The target was a putative transposase helix-turn-helix domain-containing protein from Cyanophyceae, possibly a single domain of a longer chain. The site was a mostly helical surface with adjoining loops, and the binder was an antibody Fv with a heavy chain (HC) and a light chain (LC).

Target sequence: MAKHAGYARFVFNWGLHLWRSAYEEGLKPNINSIKKVFTHYVKPQYPWMSELSSKVYQYAFINLGDAFKRFFKGISSYPII

Starting design: VH: QVQLVQSGAEVKKPGASVKVSCKASGYGSEGFTFHWVRQAPGQRLEWMGWIHYGFDETRYSQKFQDRVTITRDTSTTTAYMELSSLRSEDTAVYYCALRELGDDGKLRDIWGQGTMVTVSS VL: DIVMTQSPDSLAVSLGERATINCKSSQSLYDSYLRRNMLAWYQQKPGQPPNLLIYWASTRASGVPDRFSGSGSGTDFTLTISSLQAEDVAVYYCHQSLGGRSTFGGGTKVEIK

The predicted pose of the binder on its target:
């Protein structure tokens, strides 16, 4: 449980940072684009990630997608960690 | 701490190309942008373009879009700016800058020290 | 491309006095997604790269003295140095980043009178 929560938090915070950096420069990526960057560039750099269930990082991206939806609906401020 | 290290000064002839590198050391994220900005002696800053490191997306100024190509290498965290069909008016200092929105919501720029490119016959 | 017009081109101010630099854009710099004006101010001293002072029109960057302040919205923006110090002699640039293509203003040279 603690391992999965830490992994999910890492993936969420990483994805949020990537999302915010894109919008600051006028890019508007969708969640799938962010996932592709994660699986292609980030996941291979950290061998410990291969030891954890893929469901954990996928759950983190679901939560990140929900944060985007709330921001675009005007319900929440610009997401921060 | 993050530092930007640019490649060394270059002397080129008109019609040639130049490729300037910018390596980010001490950085471990994909959520930042490399900007390229030049300044001819005694002149104003000119924005040339940027590349988003994670998405590999680029944008160029209208002035340079036909002659500039910006790329990056994820294995070394390095951005490159290549300017083709050089003319004497391209003599300038070429800066790279890293722009990042931090976890604390604060925007940060880190600038390299510049690369002098001299174009002369 | 968004045109950024700075005024004045140069400014001489006595030590300790207020310096005011204006920047006008050819269109609004307000980003409806980020809900911010995409305007920054940079300081450049001779032989050095630029240094970020202000972003989002009025937010001071880390480590920047509080005598530097930014104001304005839409198309009209101002950088104010409330009490000019000797180390503030530099060229100041406004910079817009709306929509992914940046432009700099022409610069304002600040000198001690």
């Amino acid at each position: 449980m603690a391992k999965h929560a830490g992994y999910a938090r890492f993936v969420f915070n990483w994805g949020l940072h990537l999302w915010r950096s894109a919008y600051e420069e006028g890019l508007k990526p969708n969640i799938n684009s962010i996932k592709k960057v994660f699986t292609h560039y980030v996941k291979p750099q950290y061998p410990w990630m291969s030891e954890l269930s893929s469901k954990v990082y996928q759950y983190a991206f679901i939560n990140l997608g929900d944060a985007f939806k709330r921001f675009f609906k005007g319900i929440s401020s610009y997401p921060i960690i | 701490q993050v530092q930007l290290v640019q490649s060394g000064a270059e002397v080129k002839k008109p019609g040639a190309s130049v490729k300037v590198s910018c390596k980010a050391s001490g950085y471990g994220s994909e959520g930042f942008t490399f900007h390229w900005v030049r300044q001819a002696p005694g002149q104003r800053l000119e924005w040339m373009g940027w590349i988003h490191y994670g998405f590999d997306e680029t944008r160029y100024s209208q002035k340079f879009q036909d002659r500039v190509t910006i790329t990056r290498d994820t294995s070394t965290t390095t951005a490159y700016m290549e300017l083709s069909s050089l003319r004497s008016e391209d003599t300038a200092v070429y800066y790279c800058a890293l722009r990042e929105l931090g976890d604390d919501g604060k925007l940060r720029d880190i600038w390299g020290q510049g690369t002098m490119v001299t174009v002369s016959s | 491309d968004i045109v950024m017009t700075q005024s004045p081109d140069s400014l001489a101010v006595s030590l300790g006095e207020r310096a005011t630099i204006n920047c006008k854009s050819s269109q609004s710099l307000y980003d409806s997604y980020l809900r911010r004006n995409m305007l920054a101010w940079y300081q450049q001293k001779p032989g050095q790269p630029p240094n970020l002072l202000i972003y989002w029109a009025s937010t001071r960057a880390s480590g920047v003295p509080d005598r530097f302040s930014g104001s304005g919205s839409g198309t009209d923006f101002t950088l104010t140095i409330s009490s000019l110090q000797a180390e503030d002699v530099a060229v100041y640039y406004c910079h817009q980043s709306l929509g992914g293509r940046s432009t700099f203003g022409g610069g304002t040279k600040v000198e001690i009178k």

All structures and binding outcomes were computed, and none was measured. Numbering runs sequentially along each chain rather than by an antibody convention. Binder residues carry HC or LC, and residues without a prefix belong to the target.

The site offered a nonpolar patch (Leu18, Ala22, Pro29, Ile34, Val37), the acidic pair Glu24 and Glu25, and aromatic residues including Tyr23, Phe71 and Tyr78. Each trial was compared with the baseline, meaning the best design up to that point.

The first replacement was HC F55V, in CDR-H2, where the phenylalanine lay against Leu18, Ala22, Pro29, Ser33, Ile34 and Val37. Against the baseline, predicted binding was far weaker. The variant could not be placed reliably on the target. Valine is nonpolar but short, and it probably could not span the patch that the ring had covered.

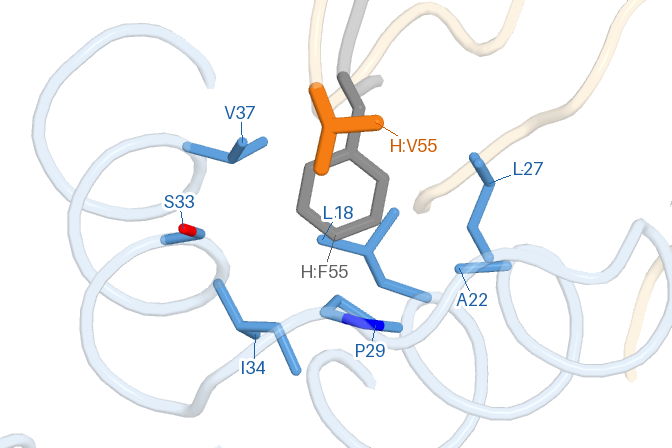
HC F55V beside Leu18, Ala22, Pro29, Ile34 and Val37, with the old side chain in gray, the new one in orange and target residues in blue. Dashes in these pictures mark polar contacts in a single prediction; the text follows the consensus of the predictions, so the two can differ.

HC L101Q changed a CDR-H3 leucine that touched Arg20 and Tyr78 and hydrogen-bonded through its backbone to His17. For this variant, modelled binding persisted about unchanged. The glutamine hydrogen-bonded to Arg20 and rested on Ile81. Elsewhere HC Trp50 gained a hydrogen bond to Glu25, while the HC Arg99 salt bridge and some CDR-H1 hydrogen bonds disappeared. Gains and losses may have cancelled, and the leucine was kept.

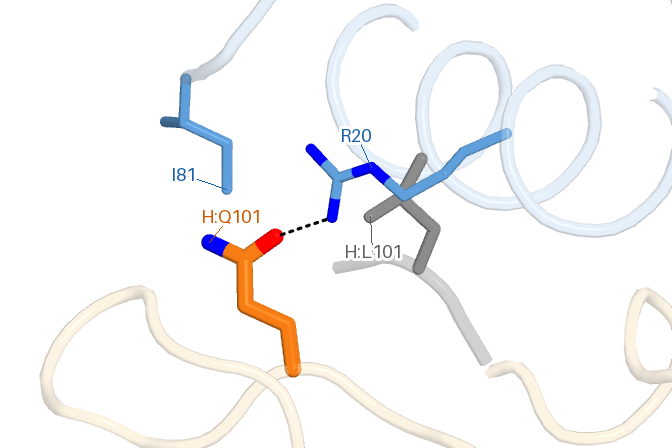
HC L101Q with Arg20 and Ile81, the old binder overlaid on the new pose.

HC F55R put arginine in place of the ring that covered the patch around Leu18 and Ile34. Binding dropped steeply, according to the model, and no dependable pose emerged. Arginine has reach, but burying its charge among nonpolar side chains would be costly.

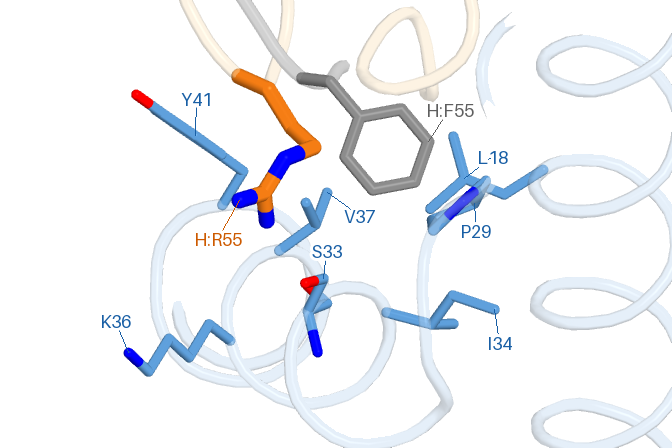
HC F55R near Leu18, Ile34, Lys36, Val37 and Tyr41, the variant overlaid on the earlier design's pose.

HC F55W exchanged the same phenylalanine, seated between Ala22, Pro29 and Val37, for a larger aromatic. Predicted affinity declined sharply, and the binding geometry was left uncertain. Aromatic character alone was apparently insufficient, perhaps because the indole was too bulky for the space.

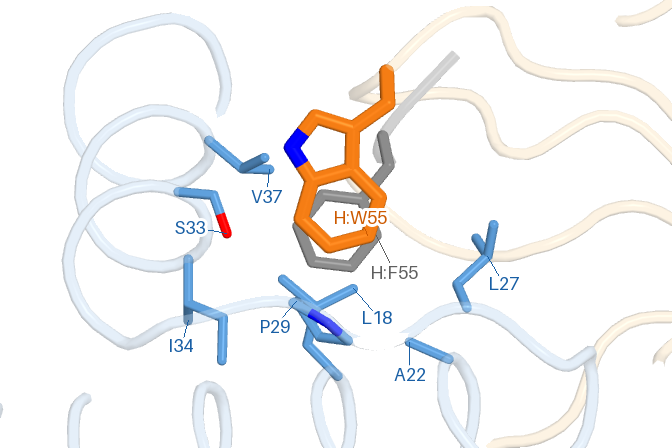
HC F55W with Leu18, Ala22, Leu27, Pro29, Ile34 and Val37.

In CDR-L1, LC L34D replaced a leucine that leaned on Tyr23 and Tyr78. The variant was computed to bind much more weakly than the baseline, and its position on the target was unresolved. Aspartate offers little surface for packing, and its negative charge may have been repelled by nearby Glu24.

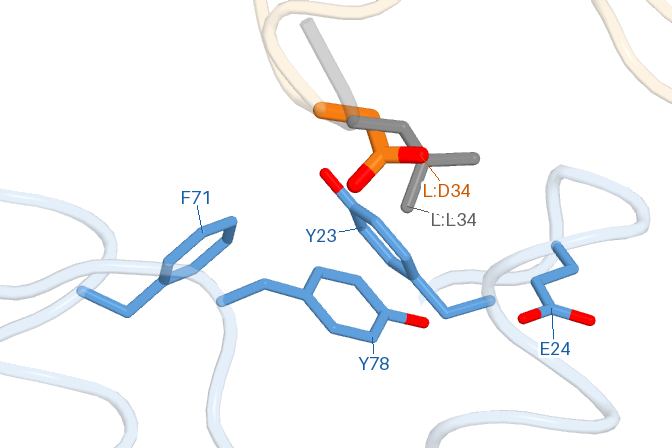
LC L34D with Tyr23, Glu24, Phe71 and Tyr78.

HC T33I altered a CDR-H1 threonine that sat against Glu25. Expected binding deteriorated greatly, with no trustworthy pose to inspect. Isoleucine keeps threonine's branching but adds bulk and lacks the hydroxyl, which plausibly made it a poor neighbor for a carboxylate.

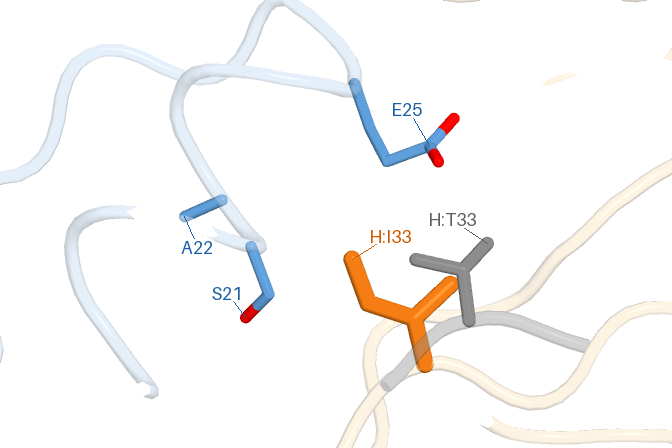
HC T33I with Ser21, Ala22 and Glu25.

LC L34F placed an aromatic ring where the leucine met Tyr23 and Tyr78. In the model, binding fell a long way, and the complex had no well-defined arrangement. Nearby tyrosines did not guarantee useful stacking. A broad, rigid ring may simply have fitted badly here.

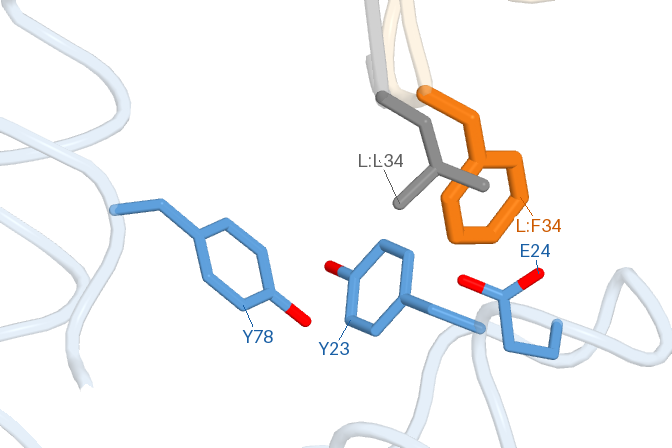
LC L34F with Tyr23, Glu24 and Tyr78.

LC R35V removed the neighboring CDR-L1 arginine, which hydrogen-bonded to the backbone of Phe71. Predicted affinity held roughly steady. The valine made no lasting contact with the target. HC Glu30 picked up contact with Val37, while HC Ser29 and HC Gly102 lost hydrogen bonds to His17 and Arg20. The arginine's bond therefore seemed to contribute little, but with no gain to carry forward, the baseline stood.

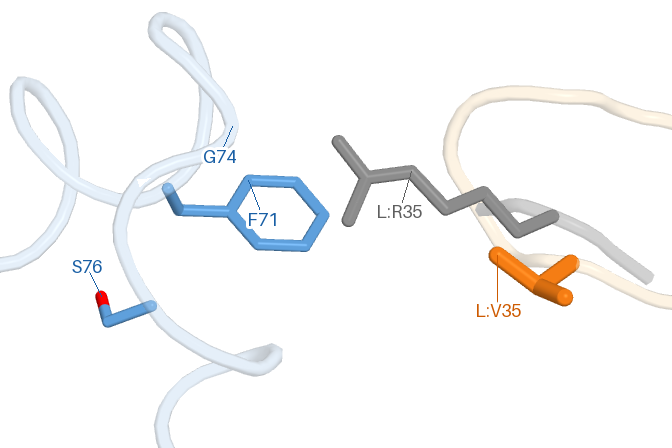
LC R35V with Phe71, Gly74 and Ser76.

HC T33A shortened the threonine next to Glu25. Compared with the baseline, modelled binding was weaker. The alanine still touched Glu25, but the salt bridge from HC Arg99 to that glutamate was lost, as were the hydrogen bonds from HC Ser29 to His17 and HC Glu30 to Trp14. Since both a larger and a smaller nonpolar residue fared worse, threonine's size and hydroxyl probably helped to organize the polar groups around Glu25.

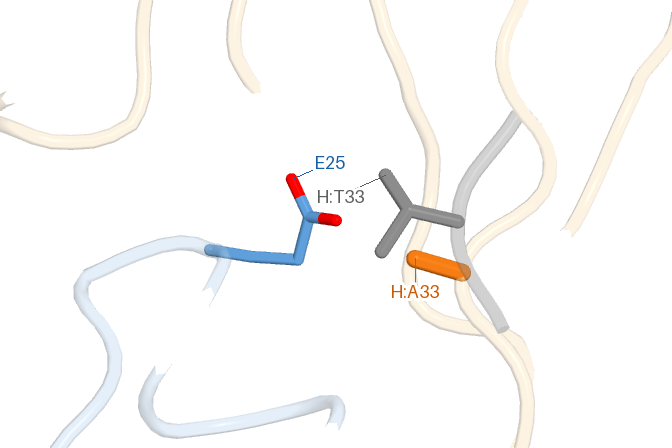
HC T33A with Glu25.

HC F55I substituted a branched aliphatic side chain for the ring lying across Leu18, Pro29 and Val37. Binding was expected to deteriorate severely, and the model settled on no convincing pose. Taken with valine, arginine and tryptophan, this suggested that the patch needed phenylalanine's particular size and flat shape as well as its nonpolar character.

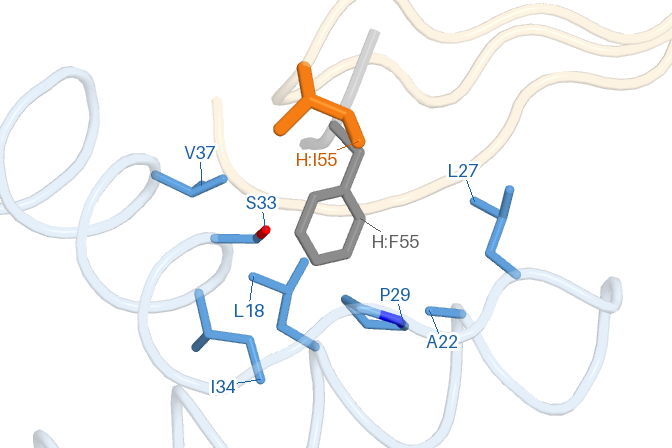
HC F55I near Leu18, Ala22, Pro29, Ile34 and Val37, the variant overlaid on the earlier design's pose.

HC G31A added a methyl group to a CDR-H1 glycine whose backbone hydrogen-bonded to His17 and Ser21. Binding rose, according to the model. The alanine kept the bond to Ser21 and now nestled against His17 and Leu18, and HC Glu30 gained contact with Tyr41. The hydrogen bonds to His17 from this position and from HC Ser29 were lost, along with that from HC Gly102 to Arg20. The methyl probably filled a small gap against the helix and may also have steadied the loop. This variant became the baseline.

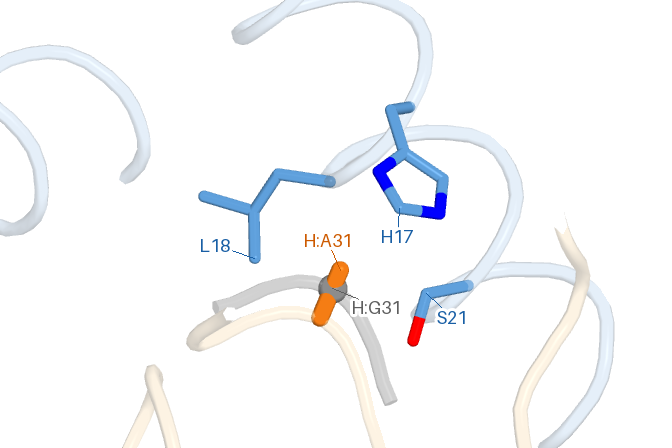
HC G31A with His17, Leu18 and Ser21.

HC R99Y replaced the CDR-H3 arginine that formed a salt bridge with Glu25. The computed affinity declined heavily, and no reliable placement was found. Tyrosine cannot balance the glutamate's charge, and its ring may have crowded the site. Crowding deserves consideration because the HC L101Q variant had lost this bridge with little net effect.

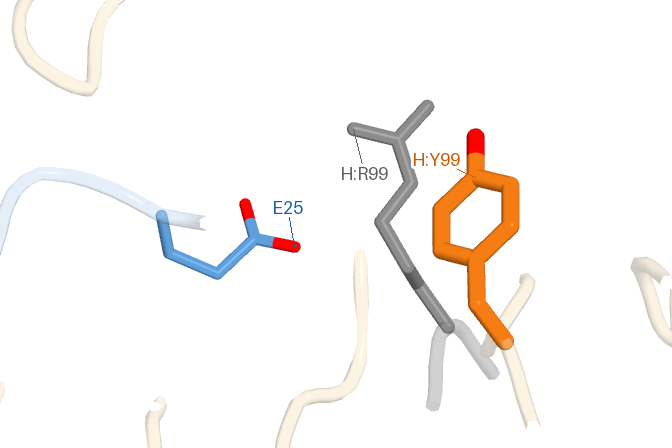
HC R99Y with Glu25, the variant overlaid on the earlier design's pose.

HC F32T changed a CDR-H1 phenylalanine that only grazed Ser21. Relative to the baseline, predicted binding was weaker. The threonine brushed His17 and Ser21, while HC Tyr27 gained contacts with Phe10 and Tyr46, and HC Leu101 with Ile81. These contacts did not explain the decline. The ring may have supported the loop's shape from within the antibody.

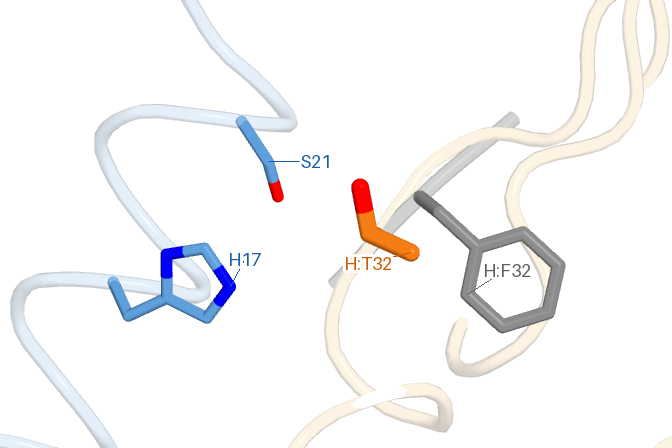
HC F32T with His17 and Ser21.

LC L34K introduced lysine at the leucine that lay on Tyr23 and Tyr78. For this variant, modelled binding improved greatly. The lysine hydrogen-bonded to the backbone of Tyr23 and ran along Tyr23 and Glu24. LC Tyr33 gained contact with Phe71 and left Lys28, HC His52 left Leu27, and HC Ala31 lost its bond to Ser21. A slender, flexible chain with a positive tip probably suited this spot, preserving packing while reaching a backbone carbonyl near an acidic residue. That reading also fitted the poor results with short, negative aspartate and rigid phenylalanine. The replacement joined HC G31A in the baseline.

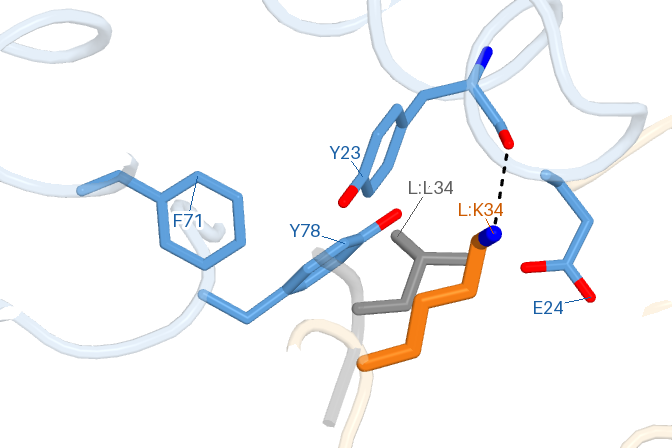
LC L34K with Tyr23, Glu24, Phe71 and Tyr78.

HC H52L replaced a CDR-H2 histidine that hydrogen-bonded to Ser21 and touched Ala22. The model showed a large drop in binding. The leucine contacted both residues but could not form the hydrogen bond, and the pose shifted. HC Phe32 moved onto Trp14, His17 and Leu18, HC Ala31 lost its packing, and HC Thr33 lost a hydrogen bond it had by then formed with Glu25. The histidine's bond likely helped to hold the heavy chain in register.

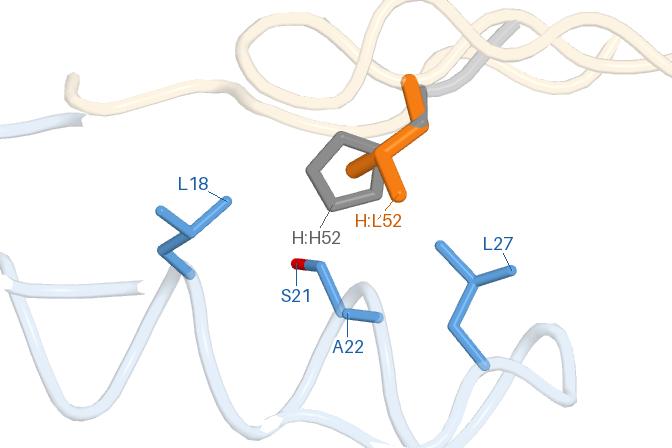
HC H52L with Leu18, Ser21, Ala22 and Leu27, the old binder overlaid on the new pose.

The best design overall carried HC G31A and LC L34K. It was predicted to bind far more strongly than the starting design, with a confidently modelled interface.

Final design: VH: QVQLVQSGAEVKKPGASVKVSCKASGYGSEAFTFHWVRQAPGQRLEWMGWIHYGFDETRYSQKFQDRVTITRDTSTTTAYMELSSLRSEDTAVYYCALRELGDDGKLRDIWGQGTMVTVSS VL: DIVMTQSPDSLAVSLGERATINCKSSQSLYDSYKRRNMLAWYQQKPGQPPNLLIYWASTRASGVPDRFSGSGSGTDFTLTISSLQAEDVAVYYCHQSLGGRSTFGGGTKVEIK

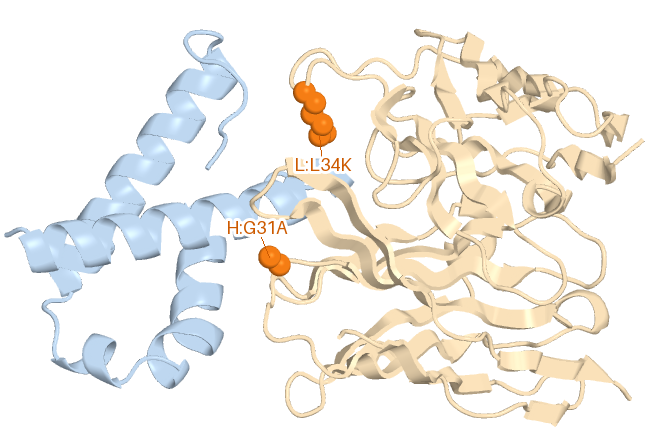
The whole final complex, with the target in pale blue, the binder in pale orange and the side chains that differ from the start as orange spheres.

For this target, the predictions favored phenylalanine at HC 55 on the nonpolar patch, alanine at HC 31 against His17 and Leu18, and a hydrogen-bonding histidine at HC 52 facing Ser21. Around Glu25 they favored a small hydroxyl-bearing side chain at HC 33 and a positive one at HC 99, with HC His35 adding a hydrogen bond. Beside Tyr23 and Glu24 they favored a long, flexible, positive residue at LC 34, while LC Arg36 and LC Trp56 also engaged Glu24 in the final model. HC 101 and LC 35 each tolerated the one replacement tried.

The predictions argued against resizing or charging HC Phe55, placing an acid or a rigid ring at LC 34, and giving up the polar partners of Ser21 and Glu25. They also favored keeping HC Phe32, although it scarcely reached the target.